The target is a DUF4232 domain-containing protein from Streptomyces. Its site combines a helix rich in alanine and leucine with strands and loops that offer aromatic rings, backbone groups and scattered charges.

Target sequence: MRITTRTAARSVSRTVASSMAVAALALVGFQATGQTASAATGKAPSVVTCTTANTRLTVTEVSRPVNHLLLTATNTGTRPCYAYIAPYLRAGADAQAPLAWAEETTPQAVVTLEPGRSAYAGITTSTPEGEGGAKETTLGVVFADRKGDAIDKEKTLQLPKGGVFFNSTATVTYWQDNAKDALSW

The starting design is a three-helix minibinder of 69 residues: QEVFSNDEYFTLFMKFQRQFRRKLRGKNRRKRKQFEKLFRKMSRVPESEESFEEAFEKLIKAFQEFLQQ

Modelled complex:
């Protein structure tokens, strides 16, 4: 009975995993079906969205606070750009989920980068309360648009000192217009 | 088990994080923190302790229950 249940559970797990993946796509992808092509083209002509194509990204270790990194995005274009919300971060090439956003770091206004100016995101890599973890050598970065949709393409950065330890409490702030606010979290 | 690749899961979780943000805006901070804690565990769940599939099912179930409140 339990062996039969285990075998059926494994078959059901594969079927359920497939069904759960489809249901998850419905939950996250289809609730905004009212979005139209005009919404996709509604960006302002004079200000563009910051992306990996119009910014230079760097990630640096900071001495304080400990277990923090600073992600800096610098506008390399000729027009101002909005750094919406927070970056999606892939800590290590095999990551299956982005770092959680620290929602309490939401700025008062959308961070706007004039040409040559920068936005900052603070990364907490680990805390004592965290579980597990691994040393990771890369950080993938994806920008979000005004609605929070991921913007193609991902940019891969090398992490300092041949890698950085991340555990289950790793988080990233919303974009800030100064490094101090990004690192105060 | 090869239902999704790591990149496909990452894409799914970016969408999930976006919807999580949208649905929890204006909600009780305590509820938001509880759900954020569950989401954080997904990024680092070891396969040897809890299968990724089991953790994924728990997250989806928790999100569905939240949407029905």
């Amino acid at each position: 009975m339990r062996i039969t249940t285990r075998t059926a559970a494994r078959s059901v797990s594969r079927t359920v995993a497939s069904s759960m993946a489809v249901a998850a796509l419905a939950l996250v992808g289809f609730q905004a079906t009212g979005q139209t092509a005009s919404a996709a083209t509604g960006k302002a002509p004079s200000v563009v969205t910051c992306t990996t194509a119009n910014t230079r990204l760097t990630v640096t270790e900071v001495s304080r606070p400990v277990n923090h990194l600073l992600l800096t995005a610098t506008n390399t274009g000729t027009r101002p750009c909005y750094a919406y919300i927070a970056p999606y971060l892939r800590a290590g090439a095999d990551a299956q989920a982005p770092l959680a956003w620290a929602e309490e770091t939401t700025p008062q206004a959308v961070v706007t980068l004039e040409p040559g100016r920068s936005a900052y995101a603070g990364i907490t890599t680990s805390t004592p309360e965290g579980e597990g973890g691994a040393k990771e050598t890369t950080l993938g970065v994806v920008f979000a648009d005004r609605k929070g949709d991921a913007i193609d393409k991902e940019k891969t950065l090398q992490l300092p000192k041949g890698g950085v330890f991340f555990n289950s409490t790793a988080t990233v702030t919303y974009w800030q217009d100064n490094a101090k606010d990004a690192l105060s979290w | 088990q090869e239902v999704f690749s790591n990149d496909e899961y990452f894409t799914l979780f970016m969408k999930f994080q976006r919807q999580f943000r949208r649905k929890l805006r204006g909600k009780n901070r305590r509820k938001r923190k509880q759900f954020e804690k569950l989401f954080r565990k997904m990024s680092r769940v070891p396969e040897s302790e809890e299968s990724f599939e089991e953790a994924f099912e728990k997250l989806i179930k928790a999100f569905q229950e939240f949407l029905q409140q």

All structures and binding effects described here are a model's predictions, plausible but unmeasured. Each variant is compared with its parent, the best design so far, and every swap is in the binder.

F10M+Q19K alters helix 1, where F10 lies against target L89, R90 and Q96 to P98, and Q19 hydrogen-bonds to the backbone of target V28. Our model estimates that the pair greatly diminishes binding. The variant cannot be placed reliably, so its contacts are unknown, but methionine may replace the ring's broad surface poorly.

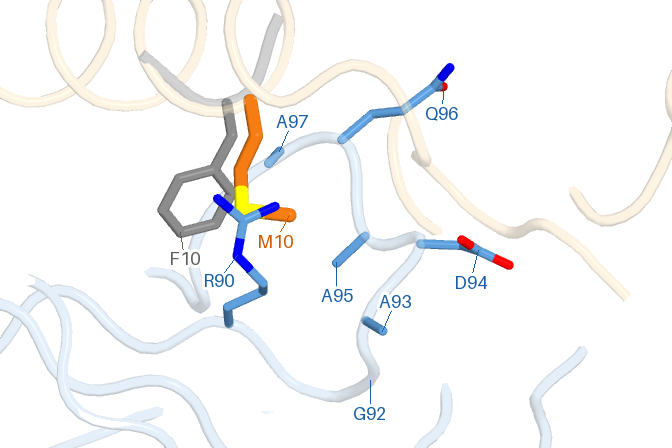
F10M overlaid on the parent's pose near target R90 and Q96, with the old side chain gray, the new one orange and target residues blue. Each close-up shows one of several predicted models, with close polar atoms joined by dashes; some don't hold up in repeat predictions, and the text doesn't count them.

In R40Q+F52L, the original helix 2 arginine touches target A100 and T171, and the helix 3 phenylalanine touches target Q96. The change seems to do little to predicted binding. The binder shifts and L52 loses steady contact, while Q40 retains target A100 and hydrogen-bonds to the backbone of T169, perhaps compensating.

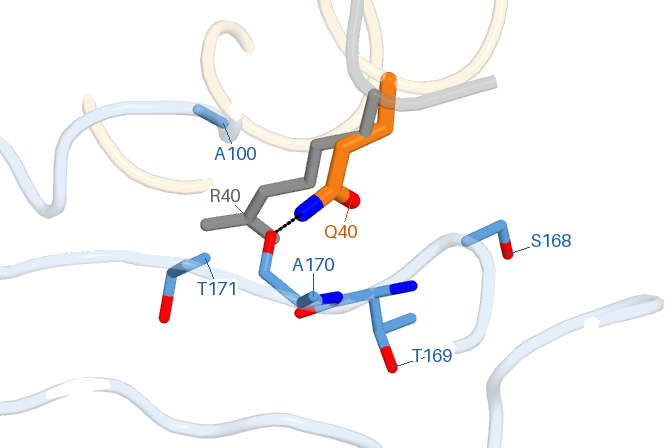
R40Q beside target A100, T169 and T171.

R22Q+E53R replaces a helix 1 residue that grazes target K147 and a helix 3 residue that grazes target S13 and A17. According to the prediction, the binder holds the target about as well as before. Q22 stays marginal and R53 reaches target V16, suggesting tolerant positions at the rim.

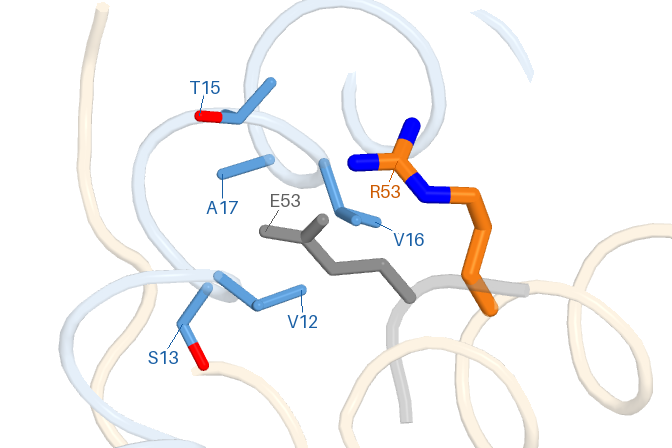
E53R near target S13, V16 and A17.

L12D+F52A changes a helix 1 leucine resting on target A24, along with the ring beside target Q96. The computed effect is lower affinity. In a shifted pose, A52 still meets Q96, but D12 has no stable partner. A carboxylate probably suits the nonpolar target helix poorly, although F52A may contribute.

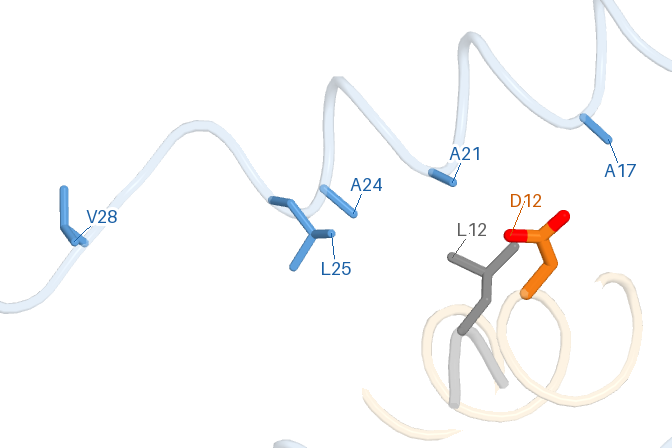
L12D near target A21, A24 and V28.

Q17D+E57N involves helix 1 residue Q17, which contacts target Y88 and W101 and hydrogen-bonds to the L99 backbone, and helix 3 residue E57, which touches target M20. With these swaps, predicted binding weakens. The binder moves, D17 only brushes the rings, and N57 disengages. Aspartate is shorter than glutamine and lacks its hydrogen-bond donor, which may explain part of the loss.

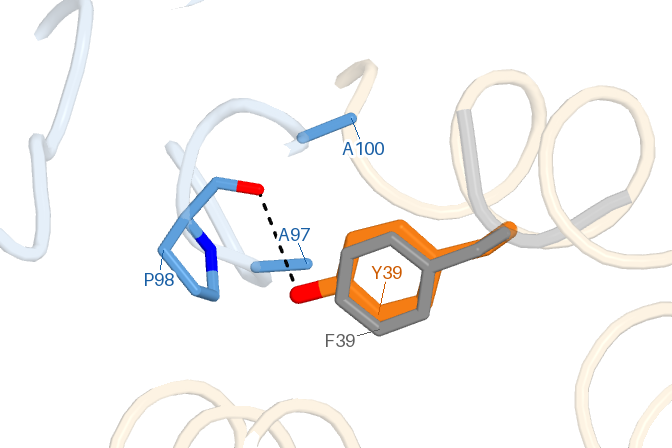
F39Y, a swap in the variant described next, beside target A97, P98 and A100.

F13M+F39Y, made from the same parent just before Q17D+E57N, changes rings that touch target A97 from helix 1 and target P98 and A100 from helix 2. This pair leaves predicted affinity about as it is. Both new residues keep those contacts, and Y39 adds a hydrogen bond to the P98 backbone, possibly offset by contacts lost elsewhere.

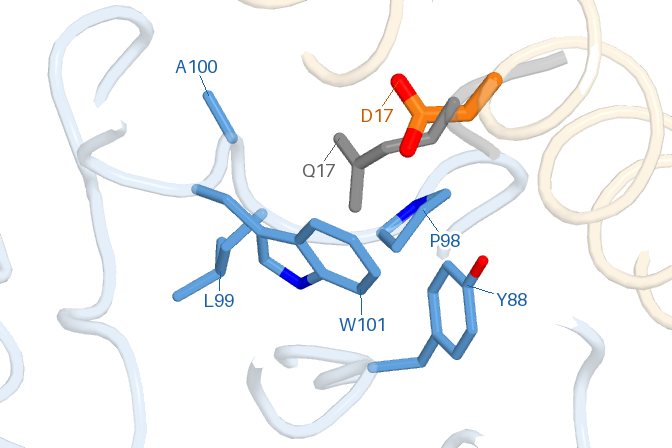
Q17D, from Q17D+E57N, beside target Y88, L99 and W101.

F10K+R21F replaces the ring against target L89 and R90, plus a helix 1 arginine that touches target I85 and W101 and hydrogen-bonds to Y174. Our model estimates a large loss of binding. No dependable pose emerges. Lysine would bring positive charge near target R90, and phenylalanine cannot make the arginine's hydrogen bond, so either could be responsible.

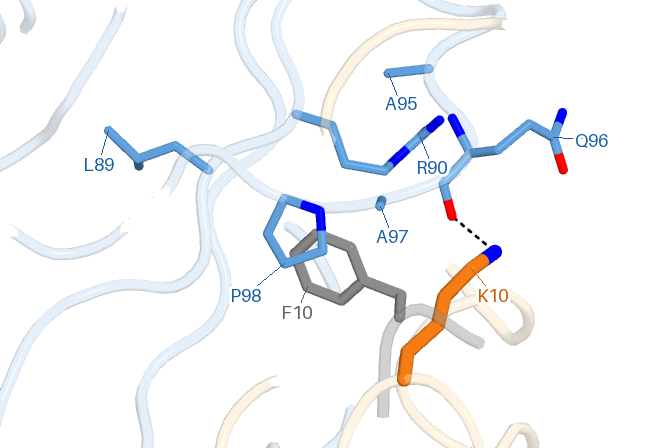
F10K near target L89, R90 and Q96.

F10L+R22E changes the same ring and the arginine at the edge of target K147. The change seems to hurt badly in the model, which finds no convincing placement. Since position 22 accepted glutamine, the smaller, nonaromatic leucine is the likelier cause, though the charge reversal could also matter.

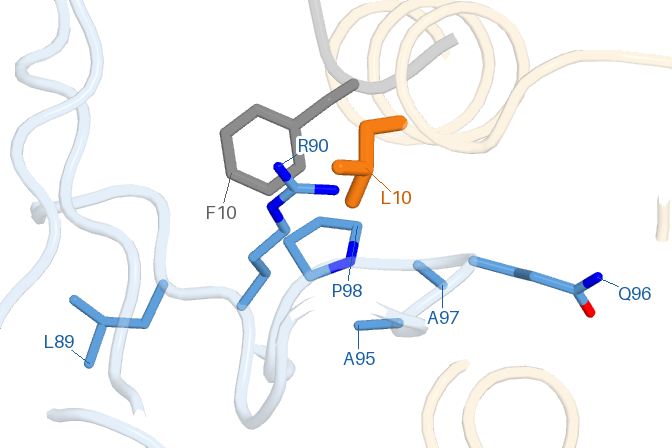
F10L beside target L89, R90 and P98.

F13M+K41R, still on the starting design, alters the contact with target A97 and a helix 2 salt bridge to target E131. According to the prediction, the binder becomes better at holding the target, and this variant becomes the parent. Both interactions persist, and binder F16 gains target A24. Arginine may bridge more favorably, given that F13M brought no gain alongside F39Y, but neither swap is tested alone.

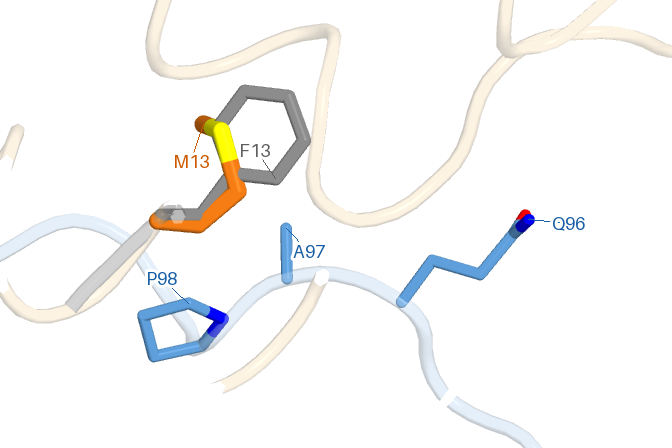
F13M beside target Q96, A97 and P98.

R18Y+F52H replaces a helix 1 arginine that meets target K147 and G148 and forms a salt bridge with D149, plus the ring on target Q96. The computed result is much lower affinity. Y18 adds target I85 and W101, and H52 hydrogen-bonds to Q96, but the salt bridge disappears and the shifted binder's F10 leaves target L89. These losses plausibly outweigh the gains.

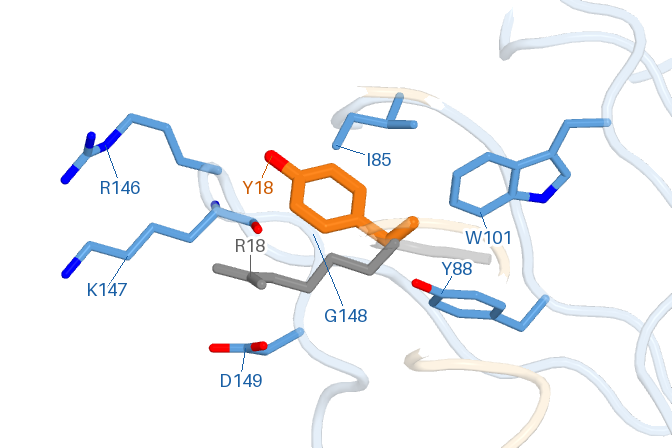
R18Y among target I85, W101, K147 and D149.

F4H+F10H changes the rings touching target A21, from the binder's opening loop, and target L89, R90 and Q96 to P98. The pair sharply weakens predicted affinity and leaves the pose uncertain. Histidine is aromatic, but may be too small and polar for these surfaces.

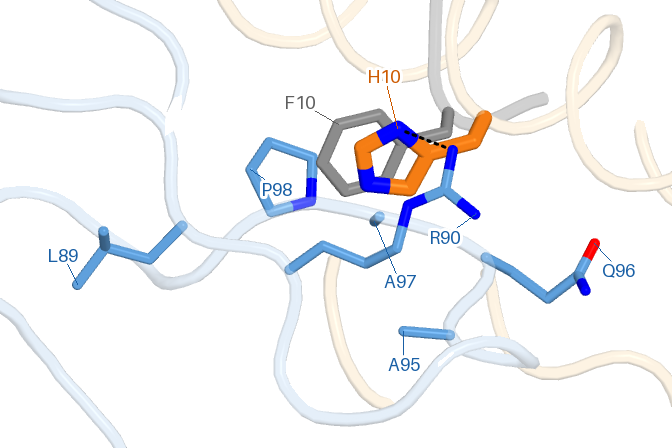
F10H near target L89, R90 and Q96.

F39H+R40P alters helix 2 neighbors that both touch target A100, with R40 also reaching T171. With these swaps, modelled binding weakens. The pose shifts and neither new residue holds a steady contact. Proline probably disturbs the helix, while histidine offers less nonpolar surface.

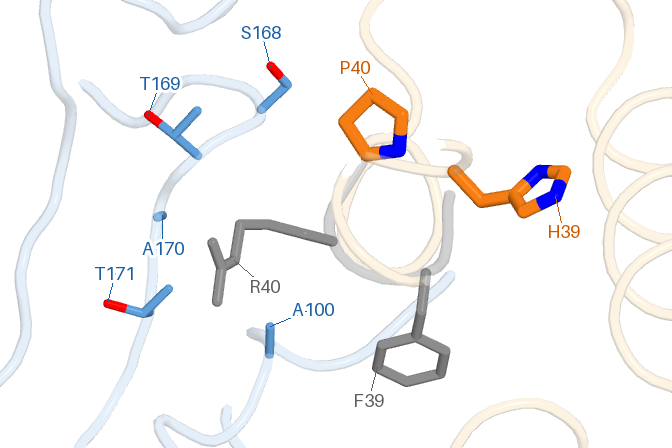
R40P and F39H near target A100, T169 and T171.

F10L+K15E replaces the ring beside target R90 and a helix 1 lysine lying against target V28. Our model estimates that binding falls steeply. There is no trustworthy structure to inspect, but the same outcome with a different companion swap strengthens the case against leucine at position 10.

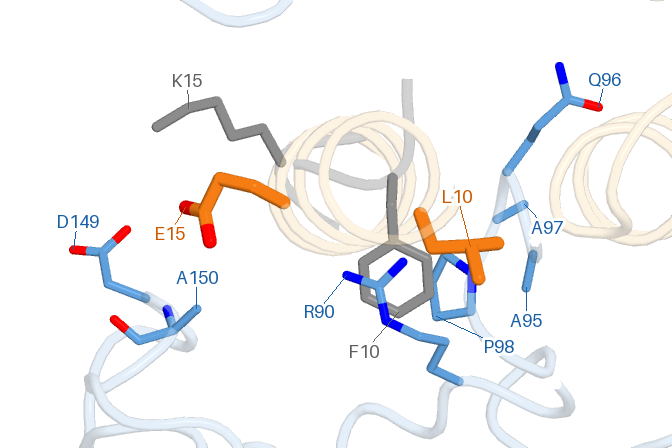
F10L and K15E overlaid on the parent's pose, with target R90, Q96 and D149.

R40Y+E57R changes the residues touching target A100 and T171, and target M20, respectively. The change seems to hurt predicted binding. Y40 hydrogen-bonds to the backbones of target G133 and F166, while R57 only skims M20. The accompanying shift may be the cost, as binder M14 loses its hydrogen bond with target Y88, and binder L12 and K15 leave target V28.

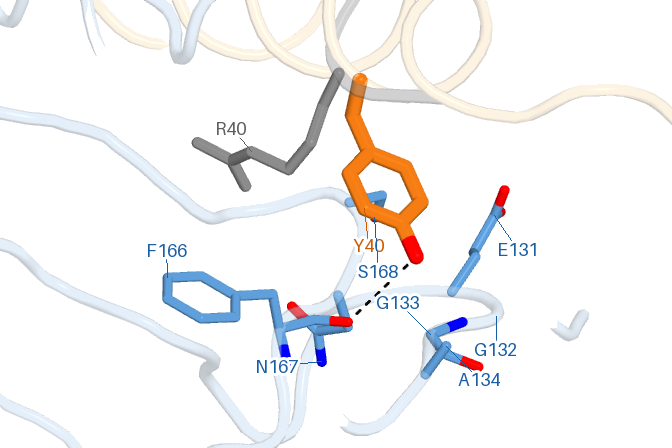
R40Y near target G133, F166 and N167, with the parent overlaid on the new pose.

F10W+R18K changes the ring on target L89, R90 and Q96 to P98, and the arginine paired with target D149. According to the prediction, the binder holds the target better, and both swaps are kept. W10 preserves the ring's contacts and the backbone hydrogen bond to Q96 while also reaching target Y88. K18 loses a hydrogen bond to target K147 but retains the salt bridge. The larger ring is a plausible source of the gain, though its effect is not isolated.

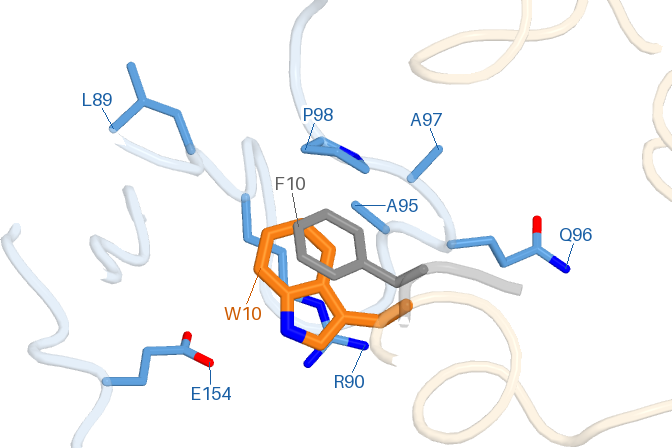
F10W among target L89, R90, Q96 and P98.

The best design carries F10W+F13M+R18K+K41R and is predicted to bind far better than the start, with a confidently modelled interface: QEVFSNDEYWTLMMKFQKQFRRKLRGKNRRKRKQFEKLFRRMSRVPESEESFEEAFEKLIKAFQEFLQQ

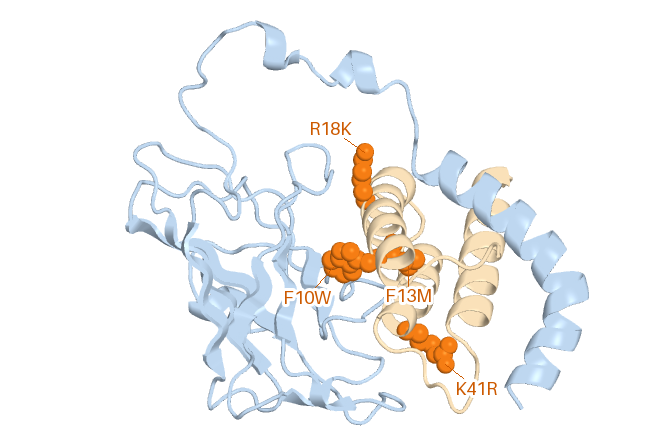
The final complex, with the target pale blue, the binder pale orange and side chains that differ from the start as orange spheres.

The predictions favor an interface carried by binder helix 1, with the caveat that all swaps came in pairs. Position 10 appears to need a large aromatic side chain, phenylalanine or tryptophan, against target L89, R90 and Q96 to P98. The better designs also keep glutamine at 17 beside target Y88 and W101, and positive charges at 18 and 41 for target D149 and E131. Methionine suits position 13, phenylalanine or tyrosine suits 39, and nonpolar binder residues such as F16, F56 and I60 cover the target helix.

The predictions disfavor smaller or nonaromatic residues at 10, aspartate at 12 or 17, loss of the charge at 18, and proline or tyrosine at 40. New contacts seem not to pay when they displace the existing contacts of helix 1.